# Binder replacements against a Streptococcus N-acetyltransferase domain-containing protein

Target: MYGGAGLYKFDKLSDWMVYLDRLSKDKPVEEGWTATVFLCIRQSDKRMIGICNVRHHLNSLGLLNVSGHIGYSIRPDERKKGYAKVQLRLALLEAKKLGIDKVLVTCADWNIGSERTILANGGVYEDSRLDESTGNMMKRYWINVTERNSI

Starting minibinder: DDDDEELKKQAKAVLKQLKKLLKKEVDIDDEALAEKLAEAFKSSGDNGISFFLFKIKSEPDDGKPKQRIVSASTIWENDDGEFERVTRDL

Folding the sequences together gives this model.
């Protein structure tokens, strides 16, 4: 499940959580990025249906060309239920709170579901760029966030 | 009470889902973390989906890092299309 800031690389949740705390601090990171990671949980049964991260700065070519501000995923068996649209709306609110007024969100050109999610949230196409690590062409969209209720 | 036990069961299920995403699956007996997550679940609405954000502090005063969840924030969209946020100190 994408968006967990490298969760699959850790042996223990406690180590991952320490990493998340350090990642969330707003300062230059020698590793090249900072981010806030959220669990996406369905309220009715408390099932974790996805993970999301909001990157604080586009301070690397990888972030600017490929990954953008928002990394998010929904569990395969929970897709096509409208959850990704809501997940992205919540991520945009958090980006606004972090002071990010123009949010870069990307999807692979074959990922029609992700593209629909971005467009439904007001995405405006800029260009496509090659992700050399995967060979995917990544469509890059900008979303202008407006003032949102924060309560 | 019975509601508290259900929330703790649900919190343990979330932790189990997270542990399956680790490099290797490890024993999940993490009662303190489950209690904190269950407490965070009390502050959310009944419908939709939410973001859960946990704030963690490292307290290395005894020469070994000690991790503590100190708050949780829940953010969701209510039925009227408005965003709600609740932060609980834990």
């Amino acid at each position: 499940m994408y968006g967990g800031a490298g969760l699959y690389k850790f042996d223990k949740l406690s180590d991952w959580m320490v990493y998340l705390d350090r990642l969330s601090k707003d300062k230059p990171v020698e590793e090249g990025w900072t981010a806030t990671v959220f669990l996406c949980i369905r309220q009715s049964d408390k099932r974790m249906i996805g993970i999301c991260n909001v990157r604080h700065h586009l301070n690397s070519l990888g972030l600017l060309n490929v990954s953008g501000h928002i990394g998010y995923s929904i569990r395969p068996d929970e897709r096509k239920k409208g959850y990704a649209k809501v997940q992205l709306r919540l991520a945009l609110l958090e980006a606004k709170k972090l002071g990010i007024d123009k949010v870069l969100v990307t999807c692979a050109d074959w990922n029609i579901g992700s593209e629909r999610t971005i467009l439904a949230n007001g995405g405006v196409y800029e260009d496509s760029r090659l992700d050399e690590s995967t060979g995917n062409m990544m469509k890059r969209y900008w979303i202008n966030v407006t003032e949102r209720n924060s309560i | 009470d019975d509601d508290d036990e259900e929330l703790k069961k649900q919190a343990k299920a979330v932790l189990k889902q997270l542990k399956k995403l680790l490099k290797k699956e490890v024993d999940i007996d993490d009662e303190a973390l489950a209690e904190k997550l269950a407490e965070a679940f009390k502050s959310s609405g009944d419908n939709g989906i939410s973001f859960f954000l946990f704030k963690i502090k490292s307290e290395p005063d005894d020469g070994k890092p000690k991790q503590r969840i100190v708050s949780a924030s829940t953010i969701w969209e209510n039925d009227d299309g408005e965003f709600e946020r609740v932060t609980r100190d834990l």

All structures and binding changes described here were predicted by computer, with none measured at the bench.

## Ser50 to Arg

Binder Ser50, in strand 1, paired its backbone with target Ile41 and hydrogen-bonded to Gln43. Against the reference (the best design so far, here the starting one), the predicted binding verdict on arginine was strongly unfavorable. The backbone pairing survived, but the Gln43 bond vanished and the binder shifted, losing hydrogen bonds from helix 1. Arginine was probably too large for this site.

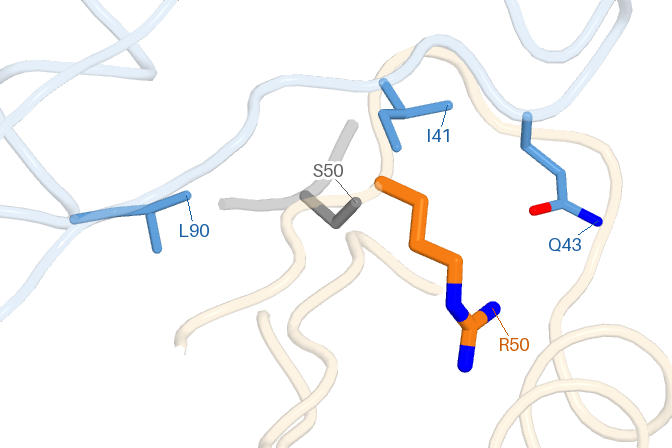
Ser50 to Arg near target Ile41 and Gln43, with the old side chain gray, the new one orange and target residues blue. Only one of the repeated predictions is pictured each time, with dashes for its possible hydrogen bonds; some don't hold up in repeat predictions, and the text doesn't count them.

## Gln10 to Met

Binder Gln10, in helix 1, hydrogen-bonded to the backbone of target Asp45 and lay against Lys46. According to the prediction, methionine made the binder worse at holding the target. It touched both residues but lacked glutamine's amide, and the missing hydrogen bond was the likely cost.

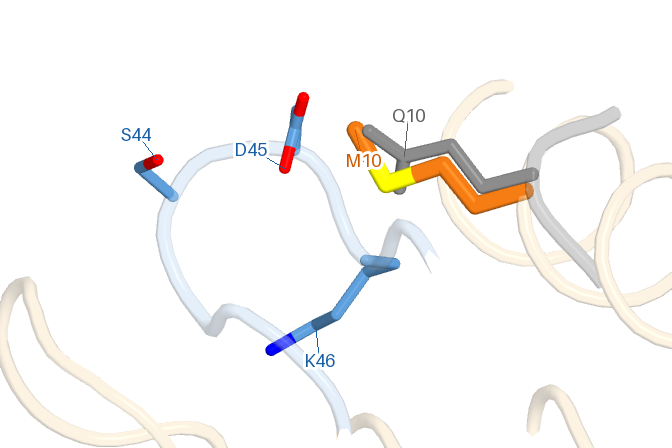
Gln10 to Met beside target Asp45 and Lys46.

## Leu18 to Val, Ser50 to Val and Glu77 to Tyr

Binder Leu18, in helix 1, nestled among target Leu13, Trp16, Leu39 and Met48. Ser50 bonded to target Ile41 and Gln43, and Glu77, in strand 2, formed a salt bridge with target Arg89. The mutant's modelled complex was much looser than the reference's. The binder moved, Val18 reached only Leu39, Val50 lost Gln43, and Tyr77 traded the salt bridge for a hydrogen bond. Any of these could have contributed.

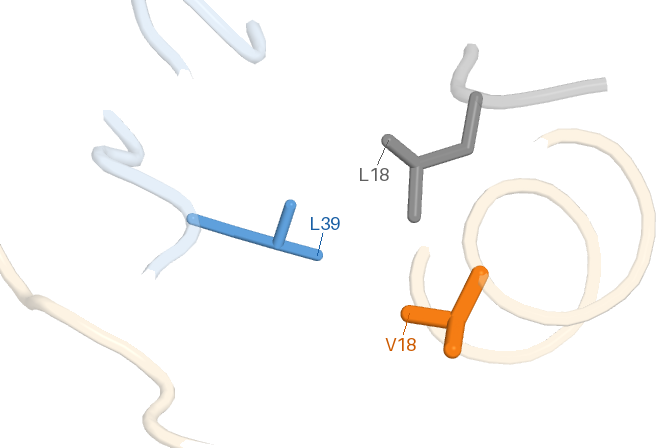
Leu18 to Val near target Leu39, with the old binder laid onto the new pose.

## Phe83 to Tyr

Binder Phe83, in strand 3, rested on Arg89, Leu90 and Leu93 of a target helix. With tyrosine, the predicted verdict was favorable, and this mutant became the reference. The ring kept Leu93 and gained a hydrogen bond to target Glu94. The added hydroxyl seemingly suited a spot where a hydrophobic patch bordered a carboxylate.

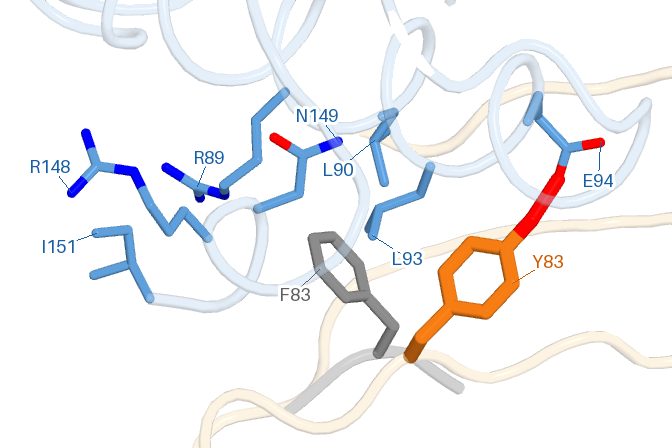
Phe83 to Tyr with target Arg89, Leu90, Leu93 and Glu94.

## Leu15 to Tyr, Lys23 to Thr and Ile75 to Val

Binder Leu15, in helix 1, only grazed target Leu13. Lys23, in the following loop, made backbone bonds with target Tyr8 and Phe10, while Ile75, in strand 2, touched target Phe38 and Glu94. Together the replacements were predicted to make the binder far worse at holding the target. The mutant could not be placed reliably, so no contacts were available to explain why.

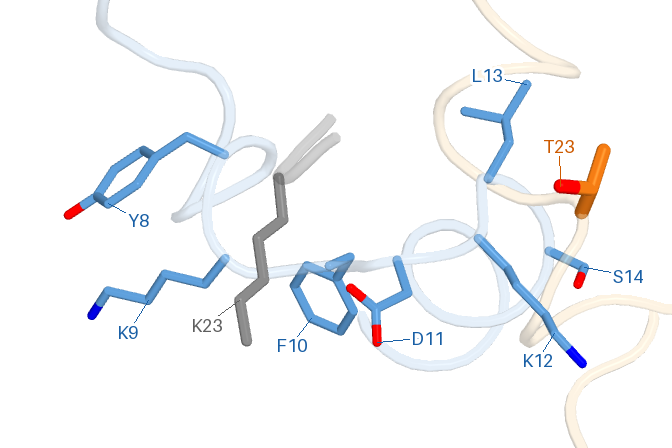
Lys23 to Thr near target Tyr8, Lys9 and Phe10, with the mutant laid onto the reference pose.

## Glu25 to Gly and Ser50 to Gly

Binder Glu25, in a loop, had no lasting target contact, and Ser50 still bonded to target Ile41 and Gln43. The predicted complex was tighter, and both glycines were carried forward. Gly50 retained only the Ile41 backbone pairing. Gly25 touched nothing consistently, but nearby binder Asp27 now engaged target Lys12 and Leu13. Since glycine gave up the Gln43 bond too, small size probably mattered more at position 50 than that bond, although the loop replacement might have supplied the gain.

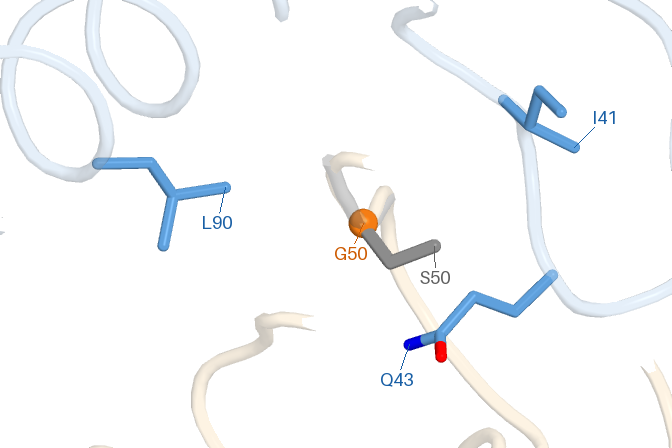
Ser50 to Gly near target Ile41 and Gln43.

## Phe51 to Tyr, Phe52 to Ile and Phe54 to Leu

These binder residues lay in strand 1. Phe51 filled a pocket of target Phe38, Cys40, Cys52, Gln87, Leu90 and Ala91. Phe52 paired with the backbone of target Leu39 and touched Ile41, and Phe54 met target Met17. The computed binding verdict was favorable, and all three replacements entered the reference.

Tyr51 kept the pocket contacts and added hydrogen bonds to Gln87, including its backbone. Ile52 preserved the old contacts, while Leu54 only brushed Met17. Satisfying a polar group in a mostly hydrophobic pocket was a plausible benefit, but tyrosine was never tested alone.

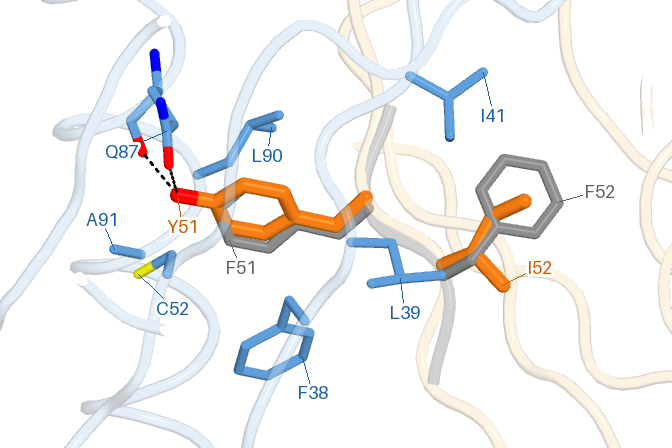
Phe51 to Tyr and Phe52 to Ile among target Phe38, Leu39, Ile41 and Gln87.

## Leu18 to Pro

Binder Leu18 sat in the hydrophobic cluster of target Leu13, Trp16, Leu39 and Met48. According to the prediction, proline left the binder much worse at holding the target. It scarcely reached Leu39, and the pose changed. Like valine, it was probably too short to fill the cluster, and its missing backbone NH may also have disrupted helix 1.

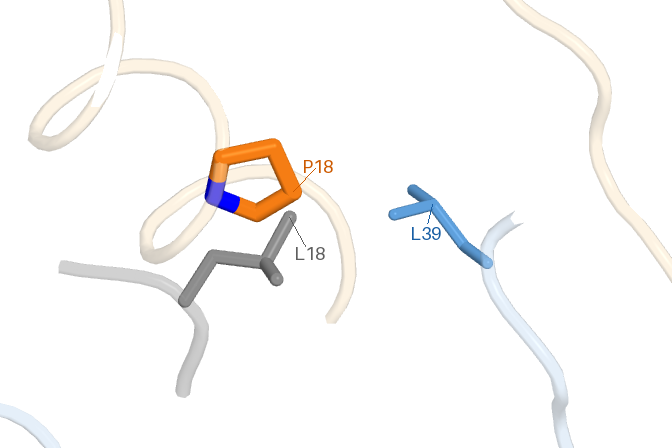
Leu18 to Pro near target Leu39, with the old binder laid onto the new pose.

## Phe41 to Lys

Binder Phe41, in helix 2, leaned against target Lys46. The complex bearing lysine was expected to be far looser than the reference's. No dependable binding mode emerged, leaving the cause uncertain. A positive charge beside Lys46 may have been repelled, or the ring may have supported the binder's own core.

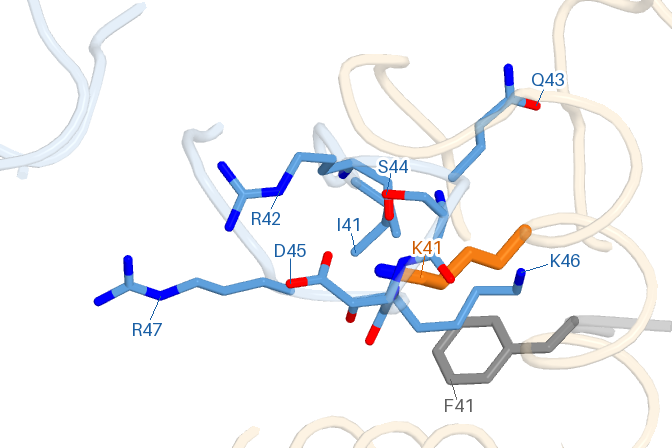
Phe41 to Lys near target Ile41 and Lys46, with the mutant laid onto the reference pose.

## Leu22 to Ile and Lys23 to Val

In the loop after helix 1, binder Leu22 contacted target Leu7 and the stretch from Phe10 to Leu13. Lys23 made backbone bonds with target Tyr8 and Phe10. For this pair, the predicted verdict was unfavorable. The loop slipped along the target: Val23 now met Lys12 and Leu13, and the Phe10 backbone bonding passed to Ile22 and binder Lys24. Branching close to the backbone may have disfavored the original alignment.

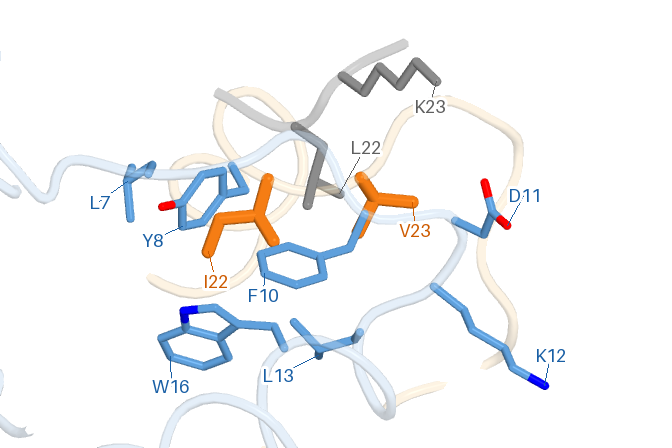
Leu22 to Ile and Lys23 to Val along target Tyr8, Phe10, Leu13 and Trp16.

## Leu21 to Ala, Leu22 to Phe and Tyr51 to Asn

Binder Leu21, at the end of helix 1, touched target Met1 and Leu7. Leu22 lay along the target's Phe10 loop, and Tyr51 occupied the Phe38 pocket. The mutant was predicted to hold the target far less well. Ala21 barely reached Phe10, Phe22 kept only Leu13, Asn51 kept only Leu90, and binder Lys23 lost its backbone bonds. Reduced packing at both sites probably contributed.

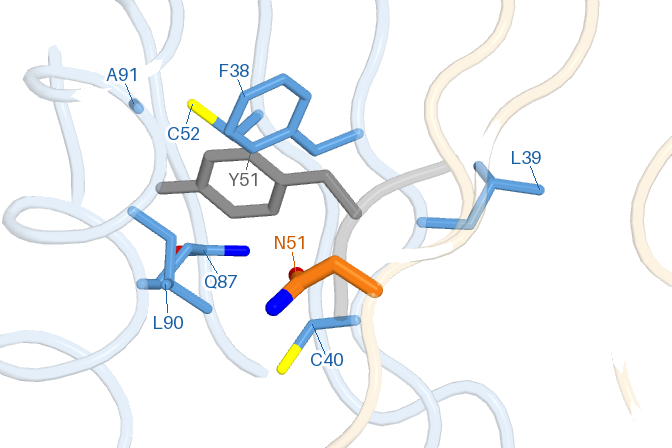
Tyr51 to Asn among target Phe38, Cys40, Gln87 and Leu90.

## Leu21 to Met and Arg85 to Gln

Binder Leu21 touched target Met1 and Leu7. Arg85, in strand 3, formed a salt bridge with target Glu94 despite the like charge of target Lys97 nearby. The modelled complex was much looser than the reference's. Met21 kept its neighbors and added target Met48, whereas Gln85 hydrogen-bonded to Lys97 and gave up Glu94. The lost salt bridge was the likelier cause, though neither replacement was isolated.

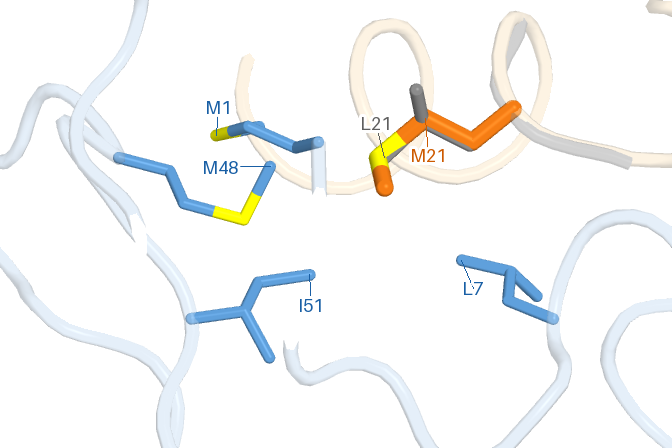
Leu21 to Met with target Met1, Leu7 and Met48.

## Lys24 to Leu

Binder Lys24, in the loop after helix 1, made only glancing contact with target Asp11. For leucine, the predicted verdict was strongly unfavorable. The binder repositioned, Leu24 just brushed target Lys27, and binder Leu18 lost target Leu13 and Trp16. Lysine's sparse contacts did not explain so large an effect.

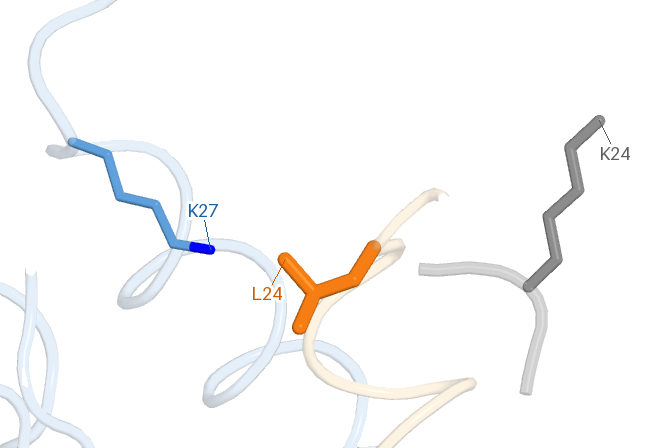
Lys24 to Leu near target Lys27, with the old binder laid onto the new pose.

## Asp27 to Trp, Ser44 to Thr and Gln67 to Phe

In the binder's loops, Asp27 engaged target Lys12 and Leu13, and Ser44 hydrogen-bonded to target Lys46. Gln67, in strand 2, touched target Val18. According to the prediction, the mutant held the target about as well as the reference, which was retained. Trp27 found no steady partner, Thr44 kept its bond, and Phe67 spread over target Ser14, Met17 and Val18. Gains and losses may have cancelled.

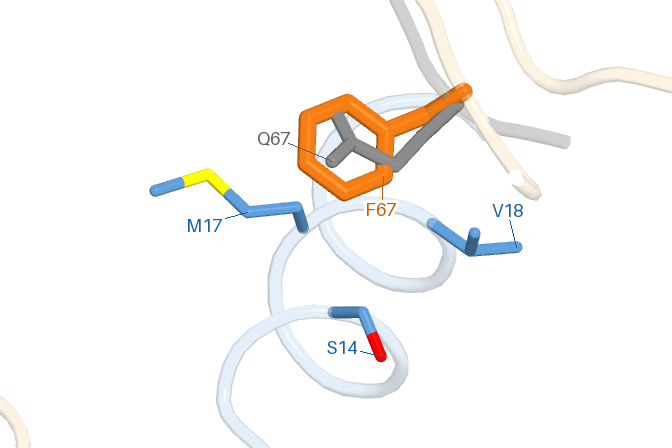
Gln67 to Phe against target Ser14, Met17 and Val18.

## Leu7 to Glu, Ile52 to Trp and Ile56 to Ser

Binder Leu7, in helix 1, skimmed target Lys46. In strand 1, Ile52 met target Leu39 and Ile41, and Ile56 covered target Met17 and Asp21. The mutant's complex was predicted to be far looser. Glu7 had no steady contact, Trp52 extended to Lys46, and Ser56 hardly reached its former partners. Binder Gln10 also lost its bond to target Asp45. Crowding at 52 or thinner packing at 56 could have been responsible.

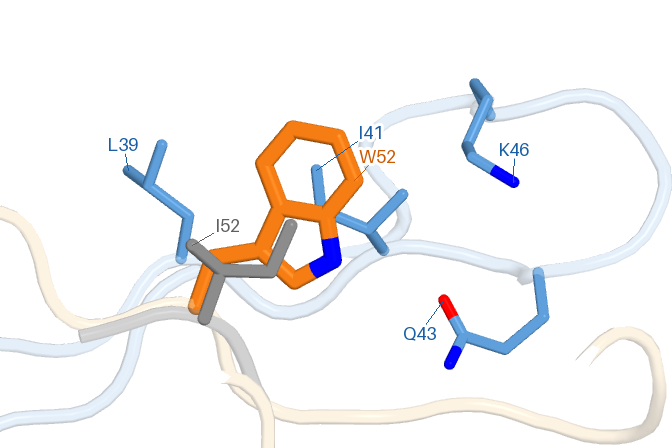
Ile52 to Trp near target Leu39, Ile41 and Lys46.

## Gln10 to Phe

Binder Gln10 still hydrogen-bonded to the backbone of target Asp45. With phenylalanine, the predicted verdict was strongly unfavorable. The ring lay against target Ile41 and Lys46, while binder Val14 lost Ile41. As with methionine, nonpolar contact apparently could not replace the hydrogen bond.

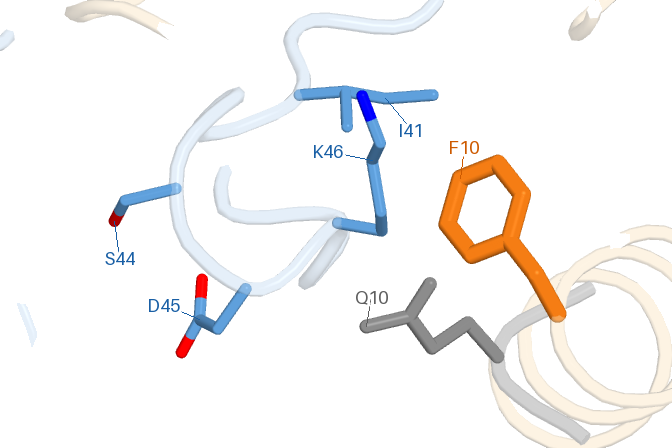
Gln10 to Phe near target Ile41, Asp45 and Lys46.

## The final design

The best design carried Glu25 to Gly, Ser50 to Gly, Phe51 to Tyr, Phe52 to Ile, Phe54 to Leu and Phe83 to Tyr. It was predicted to bind far better than the start, with a confidently modelled interface.

Final sequence: DDDDEELKKQAKAVLKQLKKLLKKGVDIDDEALAEKLAEAFKSSGDNGIGYILLKIKSEPDDGKPKQRIVSASTIWENDDGEYERVTRDL

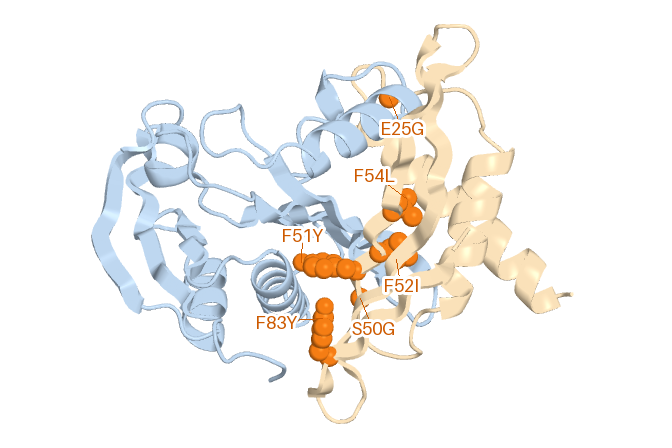
The final complex, with the target pale blue, the binder pale orange and side chains differing from the start as orange spheres.

## What the predictions favor

The predictions favored a binder whose strand 1 paired with target Leu39 and Ile41, with a very small residue at 50 and an aromatic at 51 filling the Phe38 pocket. Tyrosine suited both 51 and 83, offering hydrogen bonds to target Gln87 and Glu94, although only the gain at 83 was isolated. Binder Glu77 and Arg85 complemented the charges of target Arg89 and Glu94.

Elsewhere, they favored keeping the binder's hydrogen-bonding Gln10, a full-sized hydrophobe such as leucine at 18, the ring of Phe41, and the Leu21 to Lys24 segment unchanged. The replacements to avoid were bulk at 50, nonpolar residues at 10, proline at 18, leucine at 24 and lysine at 41. Combinations that shrank hydrophobic anchors or removed either salt bridge also fared poorly in the predictions.